# A minibinder against heat shock cognate 70

The target is heat shock cognate 70.

Target sequence: MVNEAEKYRTEDEKQKENIQSKNALESYCFNMKSTMEDEKLKDKISESDKQIIMDKCNDTIKWLDSNQLADKEEYEHK

Starting binder: SRKKELVDEIASLLDEIVKKYKEEALEKKAKKGKGTVEELKKDSDEEEAVKDLEKMLELTKALKKDLEKNNQ

Every structure here, and every gain, loss or tie in binding, is computed rather than measured.

## The central helical face

Scoring Leu6→Met, Ile10→Phe and Leu14→Phe suggests poorer binding. All lie on the binder's first helix. Met6 keeps leucine's contacts with target Thr60 and Trp63. Phe10 adds the target's Cys29, Cys57 and Thr60 to isoleucine's Tyr28 and Lys56, while Phe14 turns a glancing contact into packing on target Met32, Met36 and Ile53. Binder Leu13 loses target Lys56, so the neighboring rings may crowd the interface. The start remains the working design.

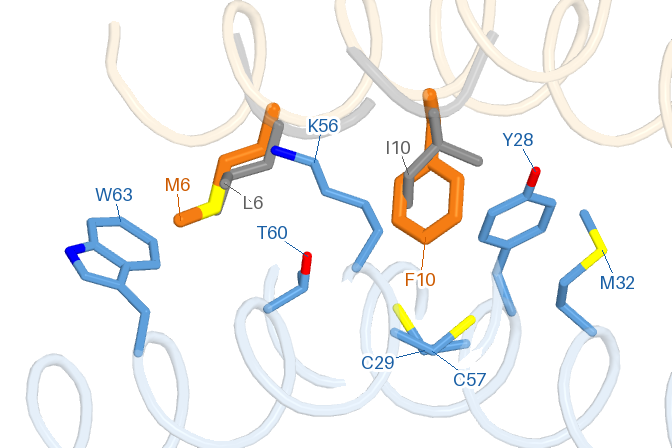
Ile10→Phe and Leu6→Met near target Tyr28, Cys29, Thr60 and Trp63, with old side chains gray, new ones orange and target residues blue. Dashes in these pictures mark polar contacts in a single prediction; some don't hold up in repeat predictions, and the text doesn't count them.

Following Leu6→Met and Asp52→Phe, the binder is predicted to hold about as tightly as before. Met6 again matches leucine's contacts. On the third helix, Asp52 only grazes target Lys40, whereas Phe52 rests against Lys40 and Leu41. The extra packing brings no net gain, and neither swap is kept.

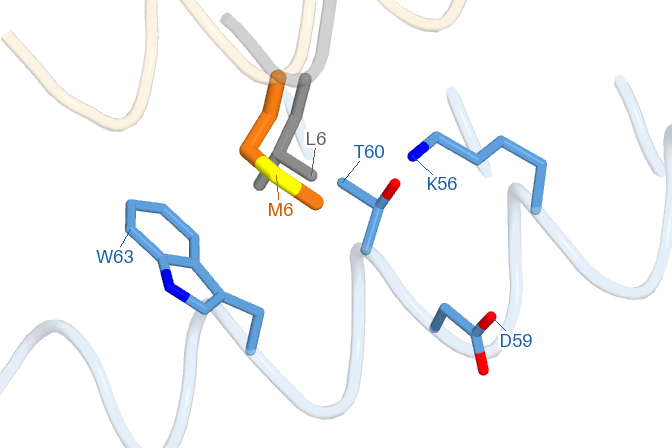
Leu6→Met beside target Lys56, Thr60 and Trp63.

The variant with Lys20→Met and Leu53→Met should bind far less avidly, by prediction. The model cannot place it reliably, so its contacts are unknown. Methionine cannot form Lys20's salt bridge to target Asp49, and may fit target Ile45 less well than Leu53 does. Both swaps are dropped.

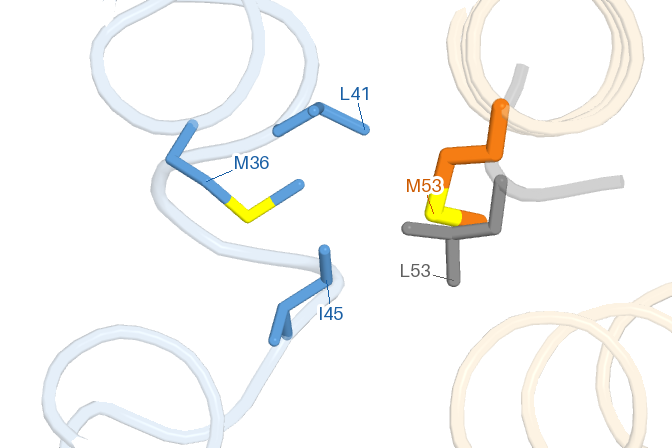
Leu53→Met near target Met36, Leu41 and Ile45.

Scoring Lys3→Met, Leu13→Ile and Asp52→Val suggests essentially unchanged binding. Met3 retains lysine's packing on target Ser21, Lys22, Leu25 and Trp63, but gives up Leu64 and a hydrogen bond to Asn18. Ile13 meets target Ile52 and Lys56 as leucine does, and Val52 reaches target Leu41. Small gains and losses may cancel, and the working design stands.

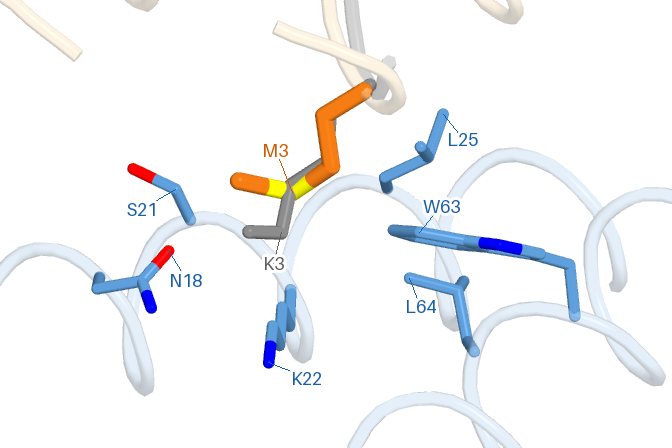
Lys3→Met among target Asn18, Ser21, Lys22, Leu25 and Trp63.

## Around the target's Tyr28 and the flanking charges

Following Met56→Ala and Leu59→Lys, predicted binding stays about level. Met56 spans the target's Asn31, Met32 and Thr35, while alanine reaches only Met32, which binder Leu14 now also covers. Position 59 just brushes target Tyr28 either way. Methionine's long reach appears dispensable, but the swaps are not adopted.

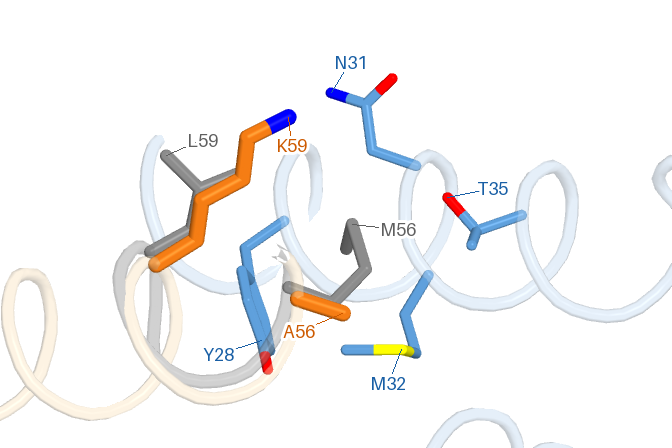
Met56→Ala and Leu59→Lys facing target Tyr28, Asn31, Met32 and Thr35.

The variant with Glu9→Trp and Met56→Leu is expected to bind much less avidly, and has no trustworthy placement. Tryptophan removes Glu9's salt bridge to target Lys56 and adds considerable bulk. Since position 56 tolerates alanine, Trp9 is the likelier cause, although branched leucine could also fit badly against target Met32. Neither is kept.

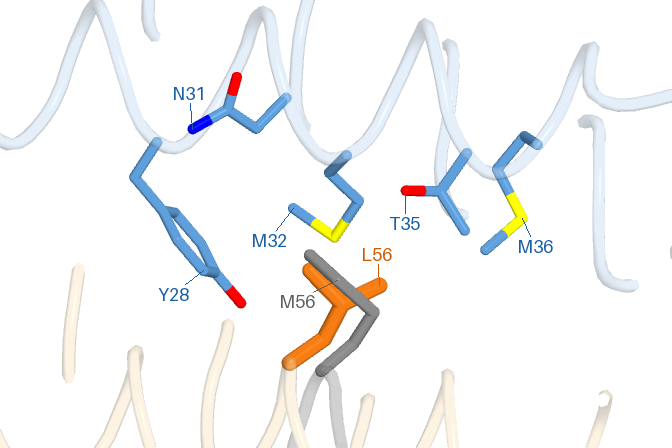
Met56→Leu near target Asn31, Met32 and Thr35.

Scoring Ile10→Val, Tyr21→Phe and Asp52→Asn suggests far poorer binding, again with no dependable bound structure. Tyr21 hydrogen-bonds to the target's Ser46 and Asp49, and phenylalanine lacks the hydroxyl for this. Valine also offers less than Ile10 to target Tyr28 and Lys56, while Asp52 has little contact to lose. The causes cannot be separated, and the variant is set aside.

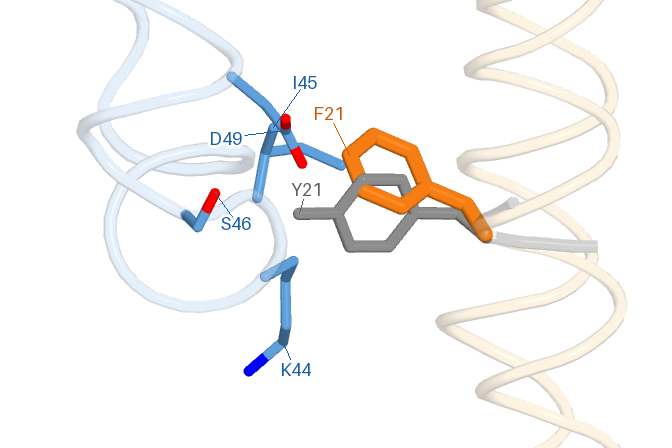
Tyr21→Phe, with the variant overlaid on the earlier design's pose, beside target Ile45, Ser46 and Asp49.

Following Leu59→Asn and Leu63→Lys, the binder is predicted to hold less tightly. Asn59 settles against target Tyr28, which leucine only skims. However, Leu63 covers the target's Ala24, Leu25 and Tyr28, and lysine retains just Ala24. A charge probably suits this nonpolar patch poorly, and both leucines stay.

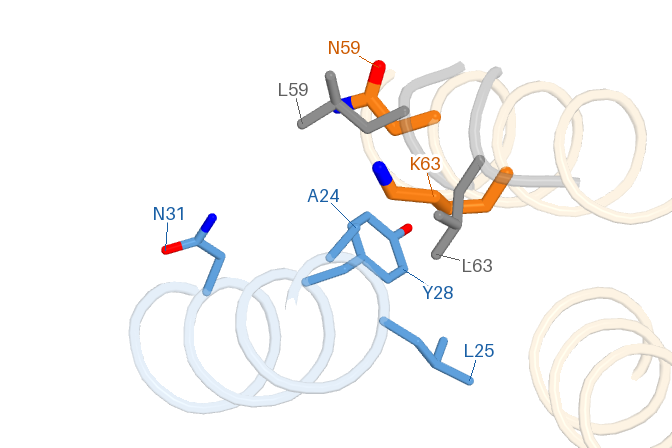
Leu63→Lys and Leu59→Asn opposite target Ala24, Leu25, Tyr28 and Asn31.

## The central face and the loop around the target's Lys44

The variant with Ile10→Phe, Asp45→Asn and Asp52→Phe should bind more avidly, by prediction. Phe10 again extends isoleucine's contacts to target Cys29, Cys57 and Thr60. Where Asp45 hardly meets the target's Lys44, Asn45 lies against it and hydrogen-bonds to the backbone of Asp43, as an amide can. Phe52 again covers target Lys40 and Leu41.

Both phenylalanines have appeared in variants that gained nothing, so the benefit may come from Asn45, the combination, or Phe10 having the smaller Leu14 beside it. All three swaps enter the working design.

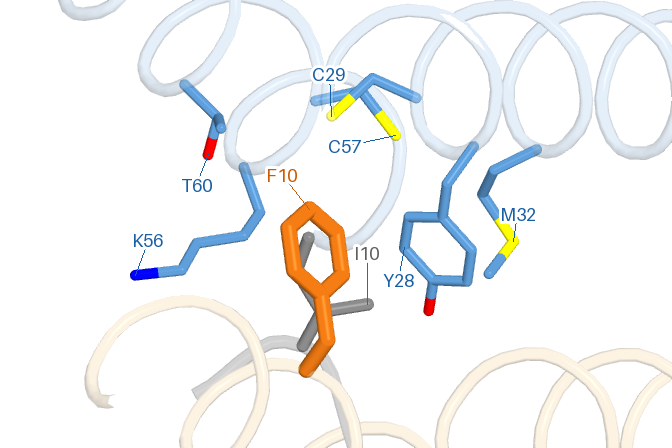
Ile10→Phe amid target Tyr28, Cys29, Lys56, Cys57 and Thr60.

Scoring Tyr21→His, Asn45→Phe and Ala49→Gly suggests poorer binding than the new working design. His21 keeps a hydrogen bond to target Asp49 but loses Ser46 and Ile45. Phe45 touches target Lys44 without the backbone bond to Asp43, and Gly49 gives up alanine's packing on target Lys44 and Ile45. Each plausibly loosens the grip on this loop, and none is kept.

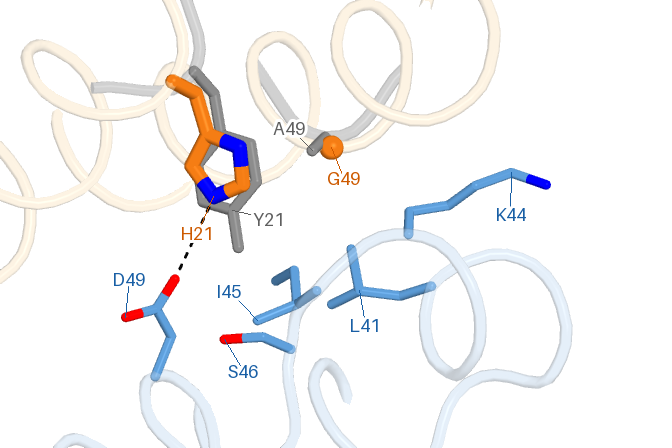
Tyr21→His and Ala49→Gly along target Lys44, Ile45, Ser46 and Asp49.

Following Ser1→Pro and Phe52→Arg, predicted binding weakens. Position 1 has no lasting target contact either way. Arg52 stays on target Leu41 and trades Lys40 for a salt bridge to Asp38, but binder Asn45 loses its hold on target Asp43 and Lys44. An exposed salt bridge may not repay that disturbance, so the working design is unchanged.

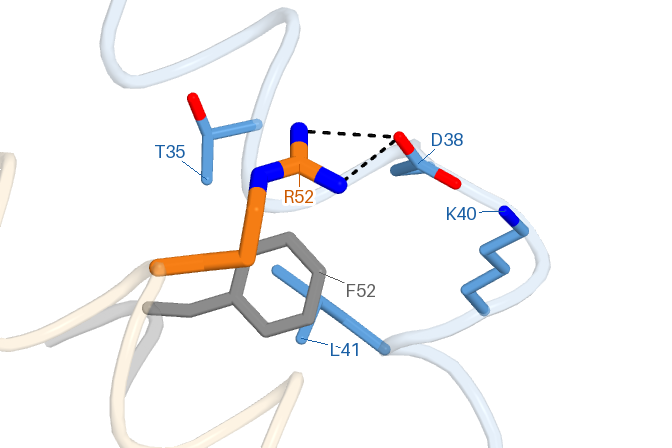
Phe52→Arg near target Asp38, Lys40 and Leu41.

The variant with Lys20→Arg, Tyr21→Leu and Leu53→Phe is expected to bind less avidly. Arg20 preserves the salt bridge to target Asp49, and Phe53 stays on target Ile45. Leu21, though, forfeits tyrosine's packing and hydrogen bonds, and binder Asn45 loses its bond to target Asp43. The missing tyrosine is the likeliest cause, and the swaps are dropped.

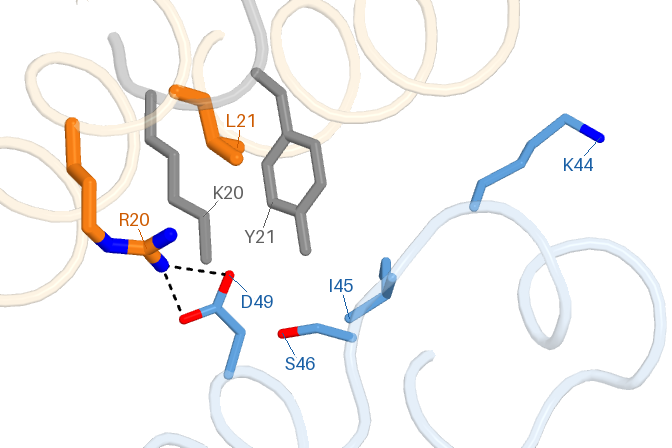
Tyr21→Leu and Lys20→Arg beside target Ile45, Ser46 and Asp49.

## The ends of the interface and the outer surface

Scoring Lys3→Met and Lys29→Arg suggests better binding. In the working design, Lys3 hydrogen-bonds to the target's Asn18 and Ser21 and pairs with Asp71. Met3 sheds these links but keeps the packing on target Ser21, Lys22, Leu25 and Trp63. Position 29 stays clear of the target. Elsewhere, binder Asn70 gains a hydrogen bond to target Ser21, and Asn45 one to target Lys44.

Methionine may cover this patch without the cost of partly burying a charge. It also appeared in an earlier tie, so any benefit seems to depend on context. Both swaps are carried forward.

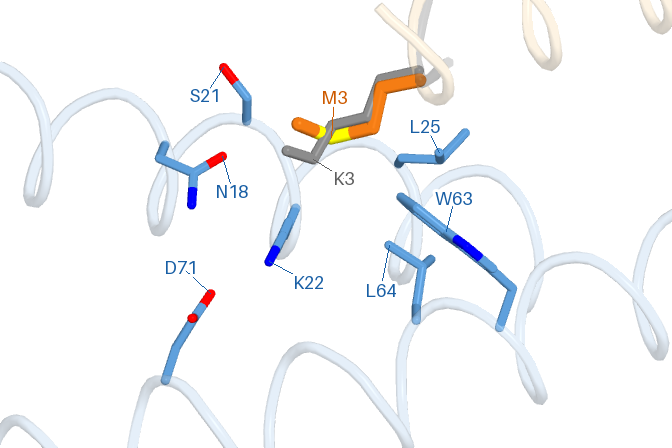
Lys3→Met near target Ser21, Leu25, Trp63 and Asp71.

Following Ile17→Leu, Val37→Gly and Lys69→Arg, the binder is predicted to hold less tightly. Leu17 adds target Asp49 to isoleucine's contact with Ile53, while positions 37 and 69 stay off the target. Binder Leu13 loses target Lys56, and Asn45 its hydrogen bond to target Lys44. Glycine may also destabilize the binder's second helix, though the contacts leave the cause open. None is kept.

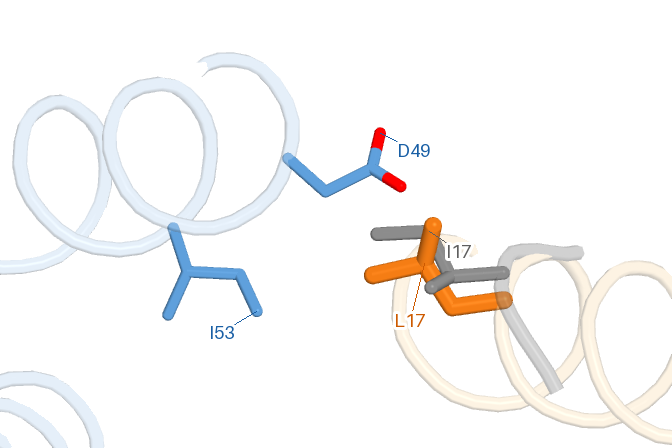
Ile17→Leu facing target Asp49 and Ile53.

The variant with Glu58→Ala and Asp66→Phe should bind about as avidly as the working design, by prediction. Neither original residue engages the target, nor does Ala58. Phe66 reaches target Gln20 and Ala24, but this peripheral packing seems to add little, and the swaps are left out.

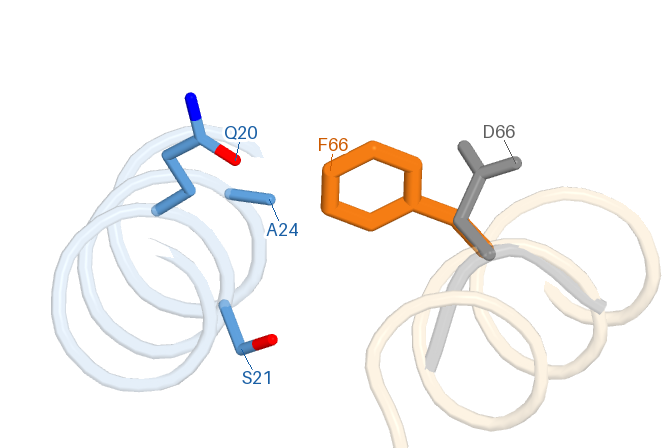
Asp66→Phe near target Gln20, Ser21 and Ala24.

Scoring Leu6→Met, Glu48→Asp and Asn70→Ala suggests far poorer binding. Met6 adds target Thr60 to leucine's Trp63, and Asp48 keeps the salt bridge to target Lys44. Ala70 still touches target Glu17 but cannot hydrogen-bond to Ser21. Binder Glu9 and Leu13 also lose some packing. These modest changes do not fully explain so large a drop, and the variant is discarded.

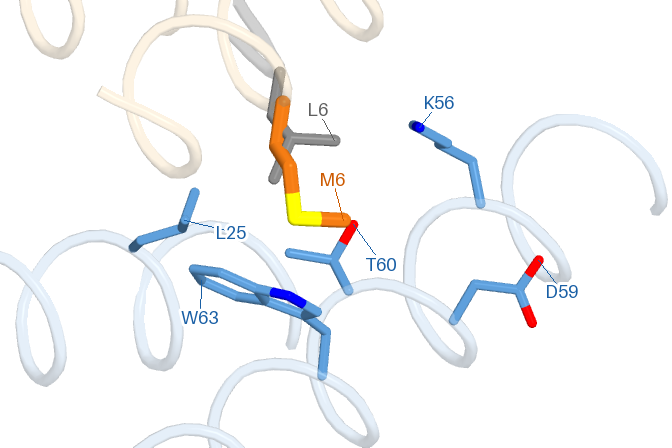
Leu6→Met beside target Leu25, Thr60 and Trp63.

Following Leu13→Ile and Asn70→Ala, predicted binding is weaker. Leu13 lies across the target's Ile52, Ile53 and Lys56, whereas isoleucine keeps only Lys56. Ala70 loses the bond to target Ser21 and scarcely reaches Glu17. Ile13 featured in an earlier tie, which points toward Ala70, though either could contribute. The working design stands.

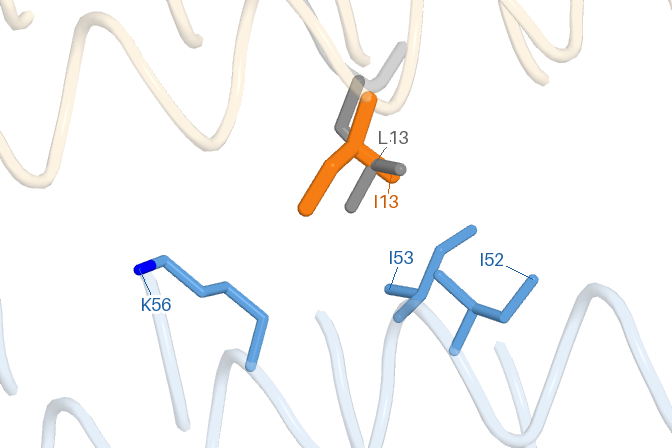
Leu13→Ile opposite target Ile52, Ile53 and Lys56.

The variant with Lys19→Arg, Glu24→Ala and Glu58→Ala is expected to bind about as avidly as the working design. None of these positions contacts the target steadily before or after, which probably explains the tie. The swaps are not adopted.

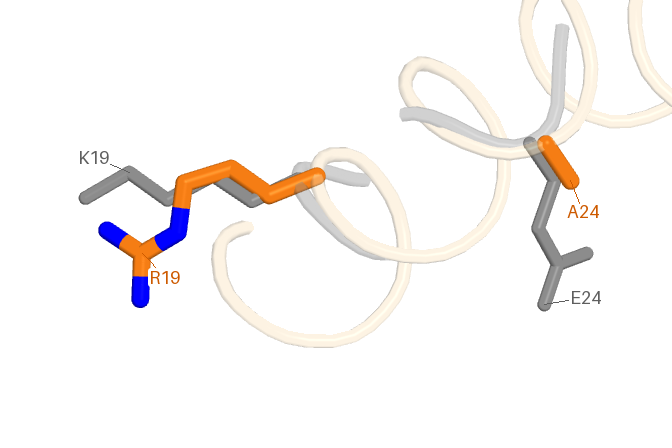
Lys19→Arg and Glu24→Ala, with no target residue near enough to draw.

Scoring Lys31→Glu and Asn70→Ala suggests poorer binding. Position 31 is away from the interface with either charge, while Ala70 again gives up asparagine's packing on target Glu17 and hydrogen bond to Ser21. Every variant with Ala70 falls back, which implicates that loss, although the swap is never tested alone. Neither swap is kept.

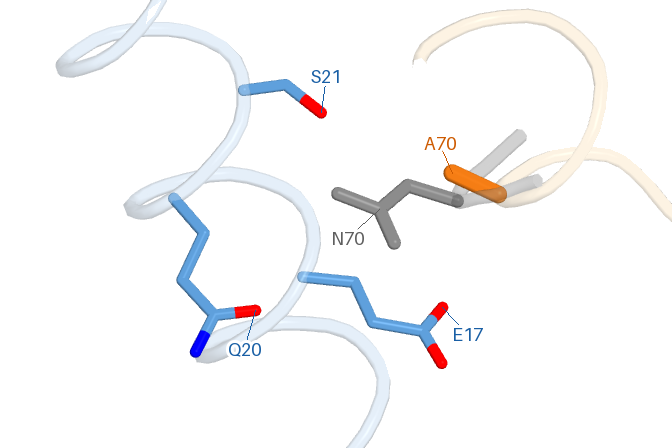
Asn70→Ala near target Glu17, Gln20 and Ser21.

## What the target wants

The best design carries Lys3→Met, Ile10→Phe, Lys29→Arg, Asp45→Asn and Asp52→Phe. It is predicted to bind far better than the start, with a confidently modelled interface.

Final binder: SRMKELVDEFASLLDEIVKKYKEEALEKRAKKGKGTVEELKKDSNEEEAVKFLEKMLELTKALKKDLEKNNQ

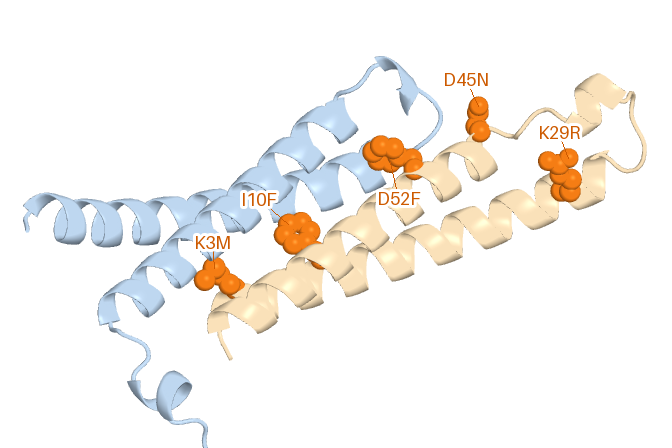
The final complex, with the target pale blue, the binder pale orange and side chains that differ from the start as orange spheres.

The predictions favor a nonpolar center on the binder: Phe10 against the target's Tyr28, Cys29 and Cys57, Leu13 against its Ile52 and Ile53, and Leu63 against its Ala24, Leu25 and Tyr28. Met3 and Leu6 cover target Trp63, while Phe52 and Leu53 meet target Leu41 and Ile45. As the swaps come in groups, these preferences are inferences.

Around that center, they favor well-placed polar groups. Binder Tyr21 bonds to target Ser46 and Asp49, Asn45 to the backbone of target Asp43, and Asn70 to target Ser21. An acid at binder position 9 complements target Lys56, and a base at 20 complements target Asp49.

The predictions disfavor replacing Tyr21 or Asn70 with side chains that lose their hydrogen bonds, removing those salt bridges, putting a charge at 63, or pairing aromatic rings at 10 and 14. Extra contact alone is a poor guide, as Phe66 illustrates, and the modelled gains come from combinations in which added or preserved nonpolar packing accompanies new hydrogen bonds at the edges.